Q: The target is a bacterial class II glutamine amidotransferase: MENHHPDAAGLKTLYKSLFASVAQMLNQYPGEYNFLLSNGQLLFAFTNHRQFMVMRGRSQMEGALFLTTLERGLSRDKWRRVAKATSRQGLLLAISGNDIILQEPL

The starting binder is a nanobody: QVQLQESGGGLVQAGGSLRLSCKASGIILSLYMVTWYRQAPGKERELVALITRSGYTSTVDSVKGRFTISRDNVQNTVYLEMNNLKPEDTAVYYCNALGFATGADYWGQGTQVTVSS

In silico complex, binder last:
Amino acid sequence: MENHHPDAAGLKTLYKSLFASVAQMLNQYPGEYNFLLSNGQLLFAFTNHRQFMVMRGRSQMEGALFLTTLERGLSRDKWRRVAKATSRQGLLLAISGNDIILQEPL
Amino acid sequence: QVQLQESGGGLVQAGGSLRLSCKASGIILSLYMVTWYRQAPGKERELVALITRSGYTSTVDSVKGRFTISRDNVQNTVYLEMNNLKPEDTAVYYCNALGFATGADYWGQGTQVTVSS
Repeated sequence: MENHHPDAAGLKTLYKSLFASVAQMLNQYPGEYNFLLSNGQLLFAFTNHRQFMVMRGRSQMEGALFLTTLERGLSRDKWRRVAKATSRQGLLLAISGNDIILQEPL
Repeated sequence: QVQLQESGGGLVQAGGSLRLSCKASGIILSLYMVTWYRQAPGKERELVALITRSGYTSTVDSVKGRFTISRDNVQNTVYLEMNNLKPEDTAVYYCNALGFATGADYWGQGTQVTVSS
């Protein structure tokens, strides 16, 4: 299955609309957030107080992307932290198919 | 006040290379999505390349493989490295910084790139 990254115009649109709206919500309503959002083409995951952890599936789940914010108790040889640690304002991930294609701090 | 200053433009022969710079003062440029646009005489301004806060980059098909956008956070500068330039790349090149936390939308004054055949 081929994943499609947004082109430059698509990224500009995401930045102006979705990313800006999330940032404005966090500024207006401070708090701890951990949520998923879909725009029908991409899945977005956000946290401002936890660490995203990822694992690739094997065997019957080969290639699947597993994503959690539960860090405690995970096997270190299977699970890894998403490369950029969550900032105070949070981290937004964009997921296409089985791949994290964007990691944007707020 | 906030300033974006483009530099590095000039006259170059087809097939040549230039590196444009967009240096910011008054903001931390790495907190912005930075976009290079260009506008040729008599044409609409068009998006060329962008770099997001996380460092993800994208370029339009017409310059893919020839132009590379990059960022130097220490210098507070974003670059557009242009290789294998063609006469149709002739334009004024602008940088734009978009900040969603503040709603800011800053533009530089532009730098002329002229590619002779």

Where do they meet?

A: The site spans a target helix carrying A8, L11, K12, Y15, K16 and F19, and a strand around L102 to L106. Numbering is sequential along each chain, not by an antibody scheme. All structures and outcomes here are computed, not measured. Each step makes replacements in the template, the best design so far.

Q: Does the binder's S58W replacement improve binding?

A: No, a regression is predicted. In CDR2, S58 rests against target A8 and hydrogen-bonds to its backbone. The variant has no reliable pose, perhaps because tryptophan is too bulky for so close an approach.

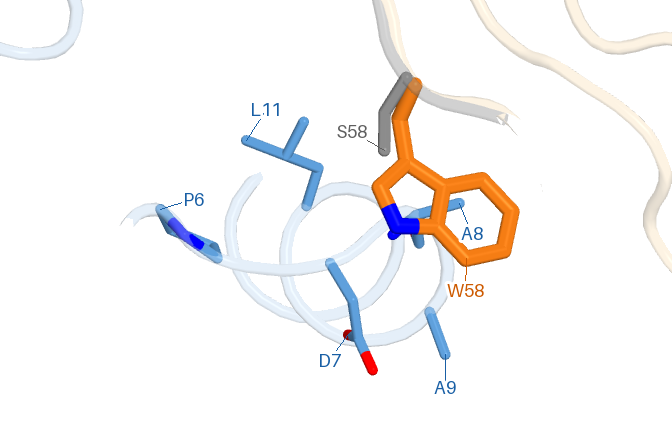
S58W overlaid on the template's pose, with the old side chain gray, the new one orange, and target residues including D7, A8 and A9 blue. Throughout, dashed lines are the polar contacts of just the one model drawn; the discussion ignores those that don't recur across predictions.

Q: How is binding affected by G99N?

A: Negatively, in the prediction. The binder's G99, in CDR3, has no steady target contact, and the variant cannot be placed confidently. Contacts don't explain this loss.

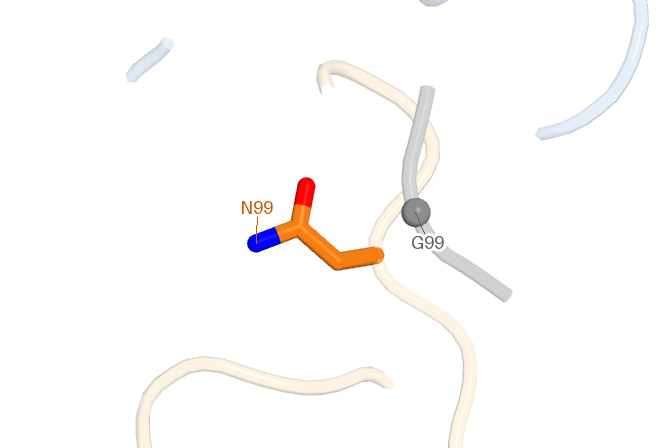
G99N, with no target residue near enough to draw.

Q: Compared with the template, do L50I, S58H, N96G and F100Q together improve binding?

A: No, predicted binding declines. In the template, L50 touches target A8 and L11, S58 bonds to A8, N96 bonds to K12, and F100 lies against Y15, F19, A23 and L106. No dependable pose emerges, and no single replacement can be blamed.

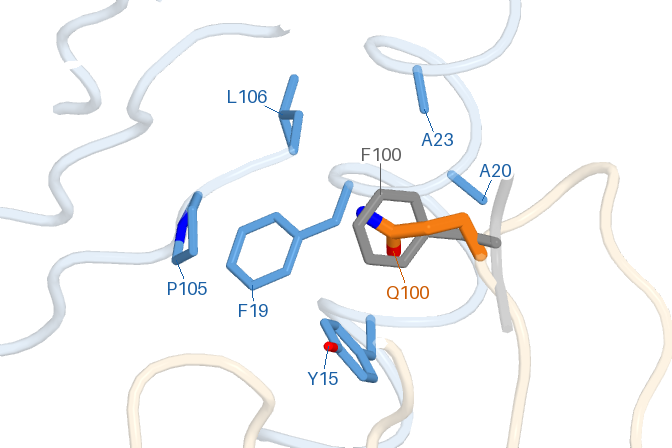
F100Q overlaid on the template's pose, near target Y15, F19, A23 and L106.

Q: What affinity change is expected from L31R, S54I, L98E and A101L?

A: An increase, so this becomes the template. In CDR2, S54 hydrogen-bonds to target Q103 and E104, whereas I54 lies along the largely hydrophobic stretch from I100 to Q103. In CDR3, L98 touches target K12, Y15 and K16, whereas E98 forms salt bridges with both lysines. Binder A101 only grazes target N27, while L101 reaches L106. Position 31 in CDR1 makes no steady contact either way.

The pose also shifts: among other changes, binder T52 gains a bond to the backbone of target I101, and binder M33 loses Y15. Better matching of charge and hydrophobic surface plausibly helps, but no replacement is isolated.

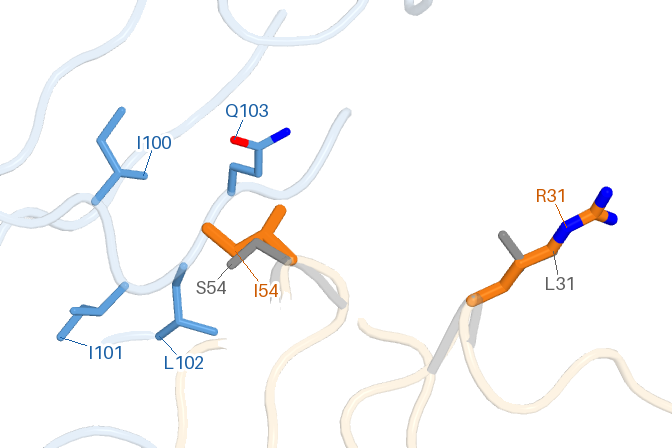
S54I and L31R, with the old binder overlaid on the new pose beside target I100 to Q103.

Q: Is L50R an improvement?

A: No, a large predicted regression. The binder's L50, in CDR2, sits against target A8, and arginine leaves no trustworthy pose. A long, positive side chain may fit poorly so near target K12.

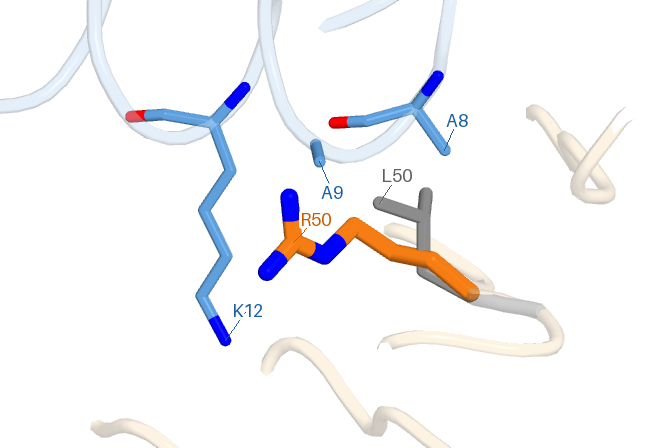
L50R overlaid on the template's pose, near target A8, A9 and K12.

Q: How does Y56I affect binding?

A: Very negatively, by the prediction. Y56 in CDR2 leans on target I101, and the isoleucine variant has no convincing placement. Hydrophobic character alone seems insufficient here.

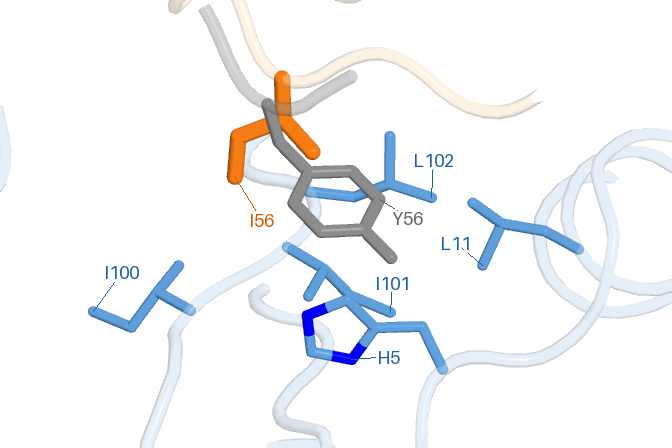
Y56I beside target H5, L11 and I101.

Q: Does Y56E bind better than the template?

A: No, modelled binding declines sharply, and the pose is uncertain. Glutamate probably cannot stand in for an aromatic ring against the nonpolar side chain of target I101.

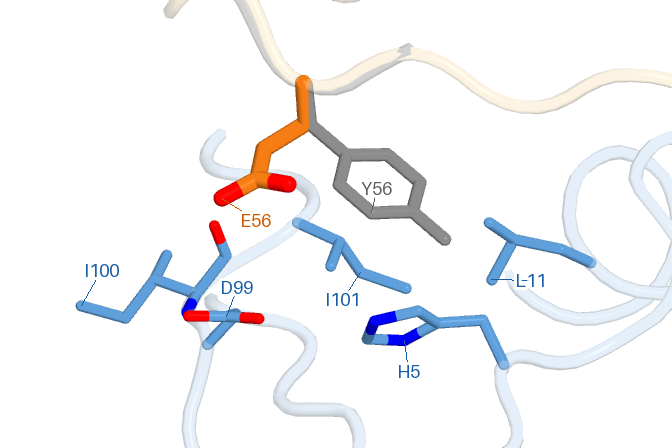
Y56E overlaid on the template's pose, near target H5, L11, D99 and I101.

Q: What is the expected affinity change for M33F?

A: An increase, and F33 joins the template. This CDR1 residue touches target K12 and L102 both before and after. With the partners unchanged, the rigid ring may simply fill the space between helix and strand better than flexible methionine.

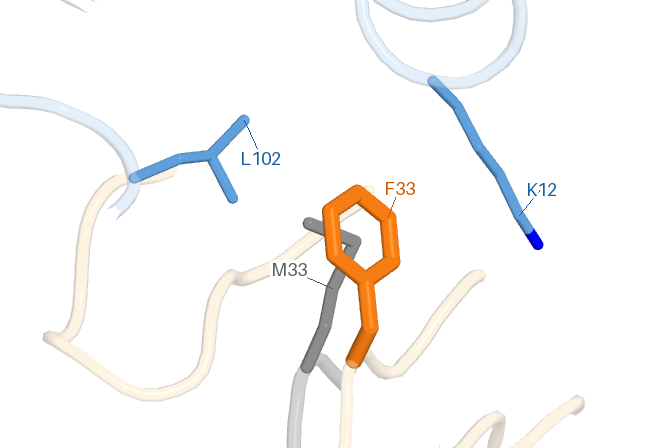
M33F beside target K12 and L102.

Q: Do R31N, F33L, T52L and L101S together represent an improvement?

A: No, a large predicted regression, without a reliable pose. Binder R31 has no steady contact to lose, but F33 touches target K12 and L102, T52 bonds to the I101 backbone and touches L102, and binder L101 meets L106. Losing the ring, the hydroxyl or the hydrophobic reach could each matter.

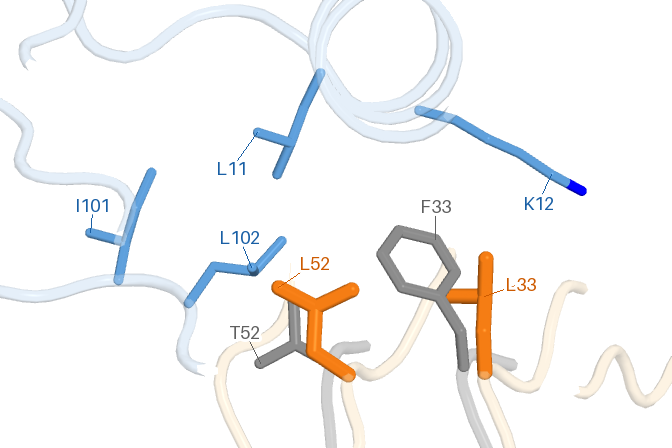
T52L and F33L near target L11, K12, I101 and L102.

Q: How is binding affected by A104G?

A: Negatively, as modelled. Neither residue at this CDR3 position steadily touches the target, though binder F100 loses contact with target E104. Glycine may loosen the loop.

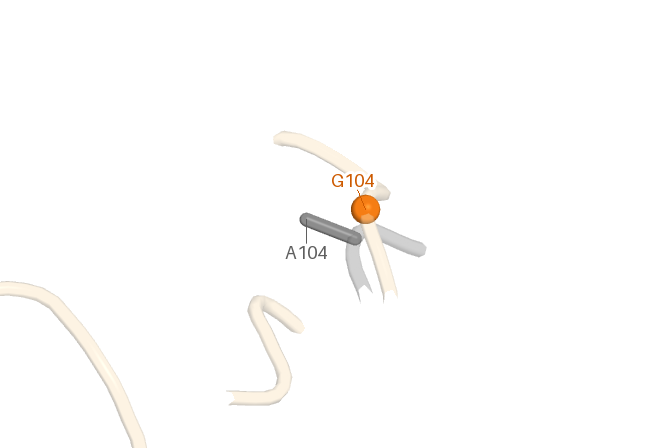
A104G, with no target residue close enough to show.

Q: Against the template, does T35W improve binding?

A: No, predicted binding falls steeply. T35 in CDR1 hydrogen-bonds to target K12, and the variant cannot be placed reliably. Tryptophan removes the hydroxyl and probably crowds the lysine.

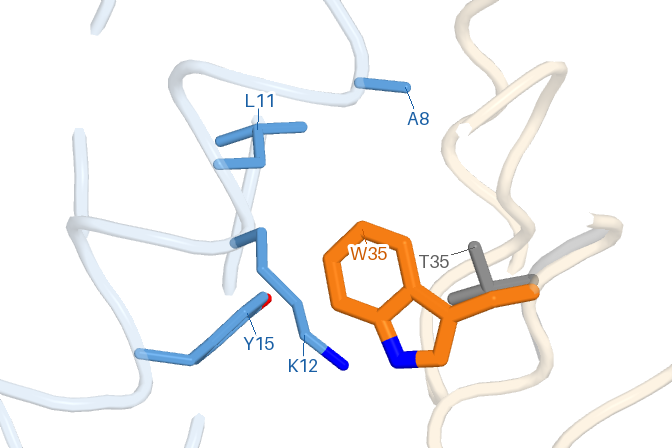
T35W near target A8, L11, K12 and Y15.

Q: What affinity change is expected from F33L, T35D, L50I and F100Y?

A: A large decrease. Binder position 33 trades target K12 and L102 for Y15. D35 turns a hydrogen bond with K12 into a salt bridge, and I50 adds target L11 to A8. Binder Y100 keeps Y15 and F19 but trades E104 for K16, while binder E98 stops packing against K16. The new contacts apparently fail to compensate, though the individual effects cannot be separated.

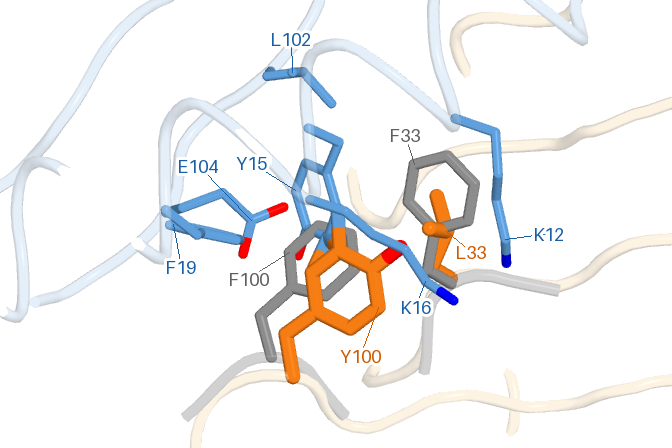
F100Y and F33L near target K12, Y15, K16, F19, L102 and E104.

Q: Does F33W represent an improvement?

A: Yes, a large predicted improvement, making it the template. W33 keeps target K12 and L102, adds Y15 and E104, and hydrogen-bonds to E104. The larger ring, with its NH donor, seems to tie helix and strand together. Binder T59 also gains a backbone-to-backbone bond with target A8. The gain comes although binder T52 loses its bond to I101, E98 its packing against K16, and F100 its contact with E104.

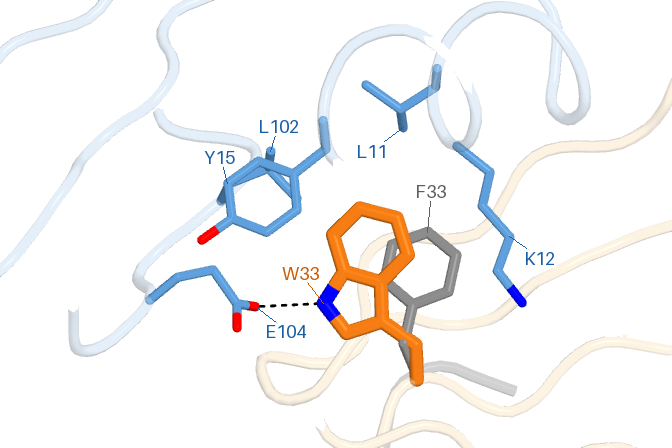
F33W among target K12, Y15, L102 and E104.

Q: How does W33L affect binding?

A: Very negatively, in the prediction, and no dependable pose remains. Leucine cannot donate the side-chain hydrogen bond to target E104 and is probably too small to span K12, Y15 and L102.

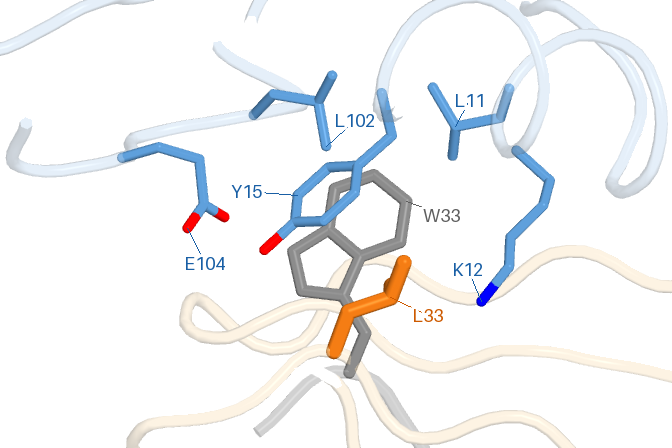
W33L among target K12, Y15, L102 and E104.

Q: Compared with the template, does Y56R bind better?

A: No, computed binding declines greatly. In this template Y56 hydrogen-bonds to target H5 and nestles against L11 and I101. With arginine the placement is uncertain. Since hydrophobic, acidic and basic substitutes all lose, the spot seems to suit tyrosine's ring and hydroxyl.

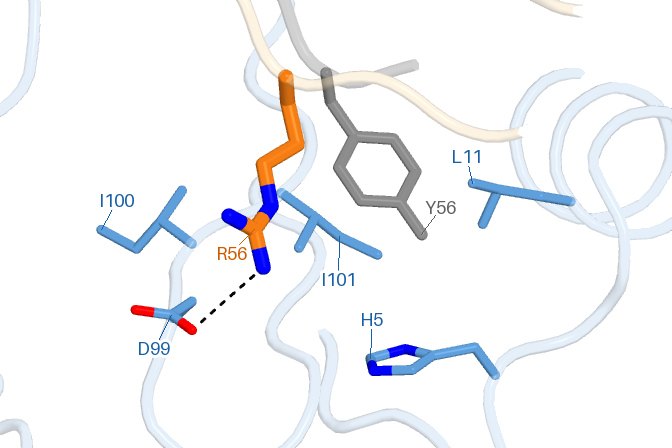
Y56R near target H5, L11, D99 and I101.

Q: What is the expected affinity change for I54F?

A: A large decrease. I54 covers target I100 to Q103, whereas F54 keeps only Q103 of these and meets A83 and P105. Binder R53 and T59 lose their bonds to the backbones of target Q103 and A8, and binder L101 loses P105. The ring may be too bulky to lie along the strand as isoleucine does.

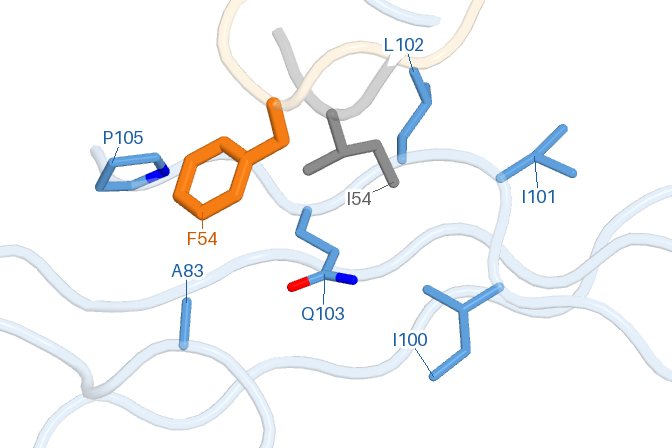
I54F near target A83, I100 to Q103, and P105.

Q: Which design comes out best?

A: The one carrying L31R, M33W, S54I, L98E and A101L. It is predicted to bind far better than the start, with a confidently modelled interface: QVQLQESGGGLVQAGGSLRLSCKASGIILSRYWVTWYRQAPGKERELVALITRIGYTSTVDSVKGRFTISRDNVQNTVYLEMNNLKPEDTAVYYCNAEGFLTGADYWGQGTQVTVSS

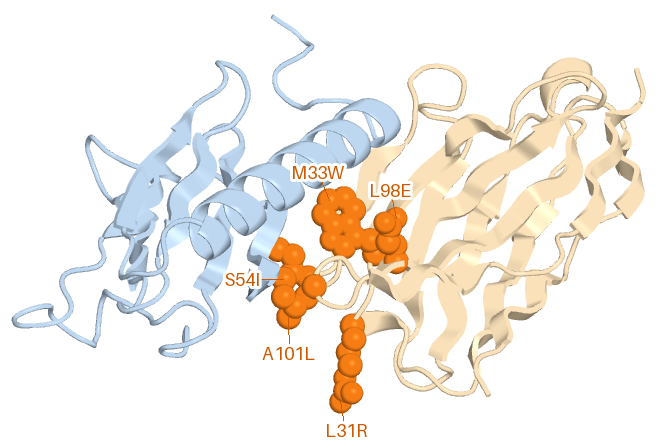
The whole final complex, with the target pale blue, the binder pale orange, and side chains that differ from the start as orange spheres.

Q: What does this target want from a binder?

A: The predictions favor a large aromatic at binder position 33, best of all tryptophan, bridging the target's helix and strand. They favor polar partners around target K12: binder T35, Y37 and N96 supply hydrogen bonds, and E98 pairs with both K12 and K16, although its benefit is never isolated. Binder I54 and L101 give hydrophobic cover along the strand, F100 lies over target Y15 and F19, and Y56 meets H5, L11 and I101.

They disfavor bulky rings at binder positions 35, 54 and 58, arginine at 50, leucine at 33, and aliphatic or charged substitutes at 56. They also favor keeping G99 and A104 in CDR3, even though neither steadily touches the target.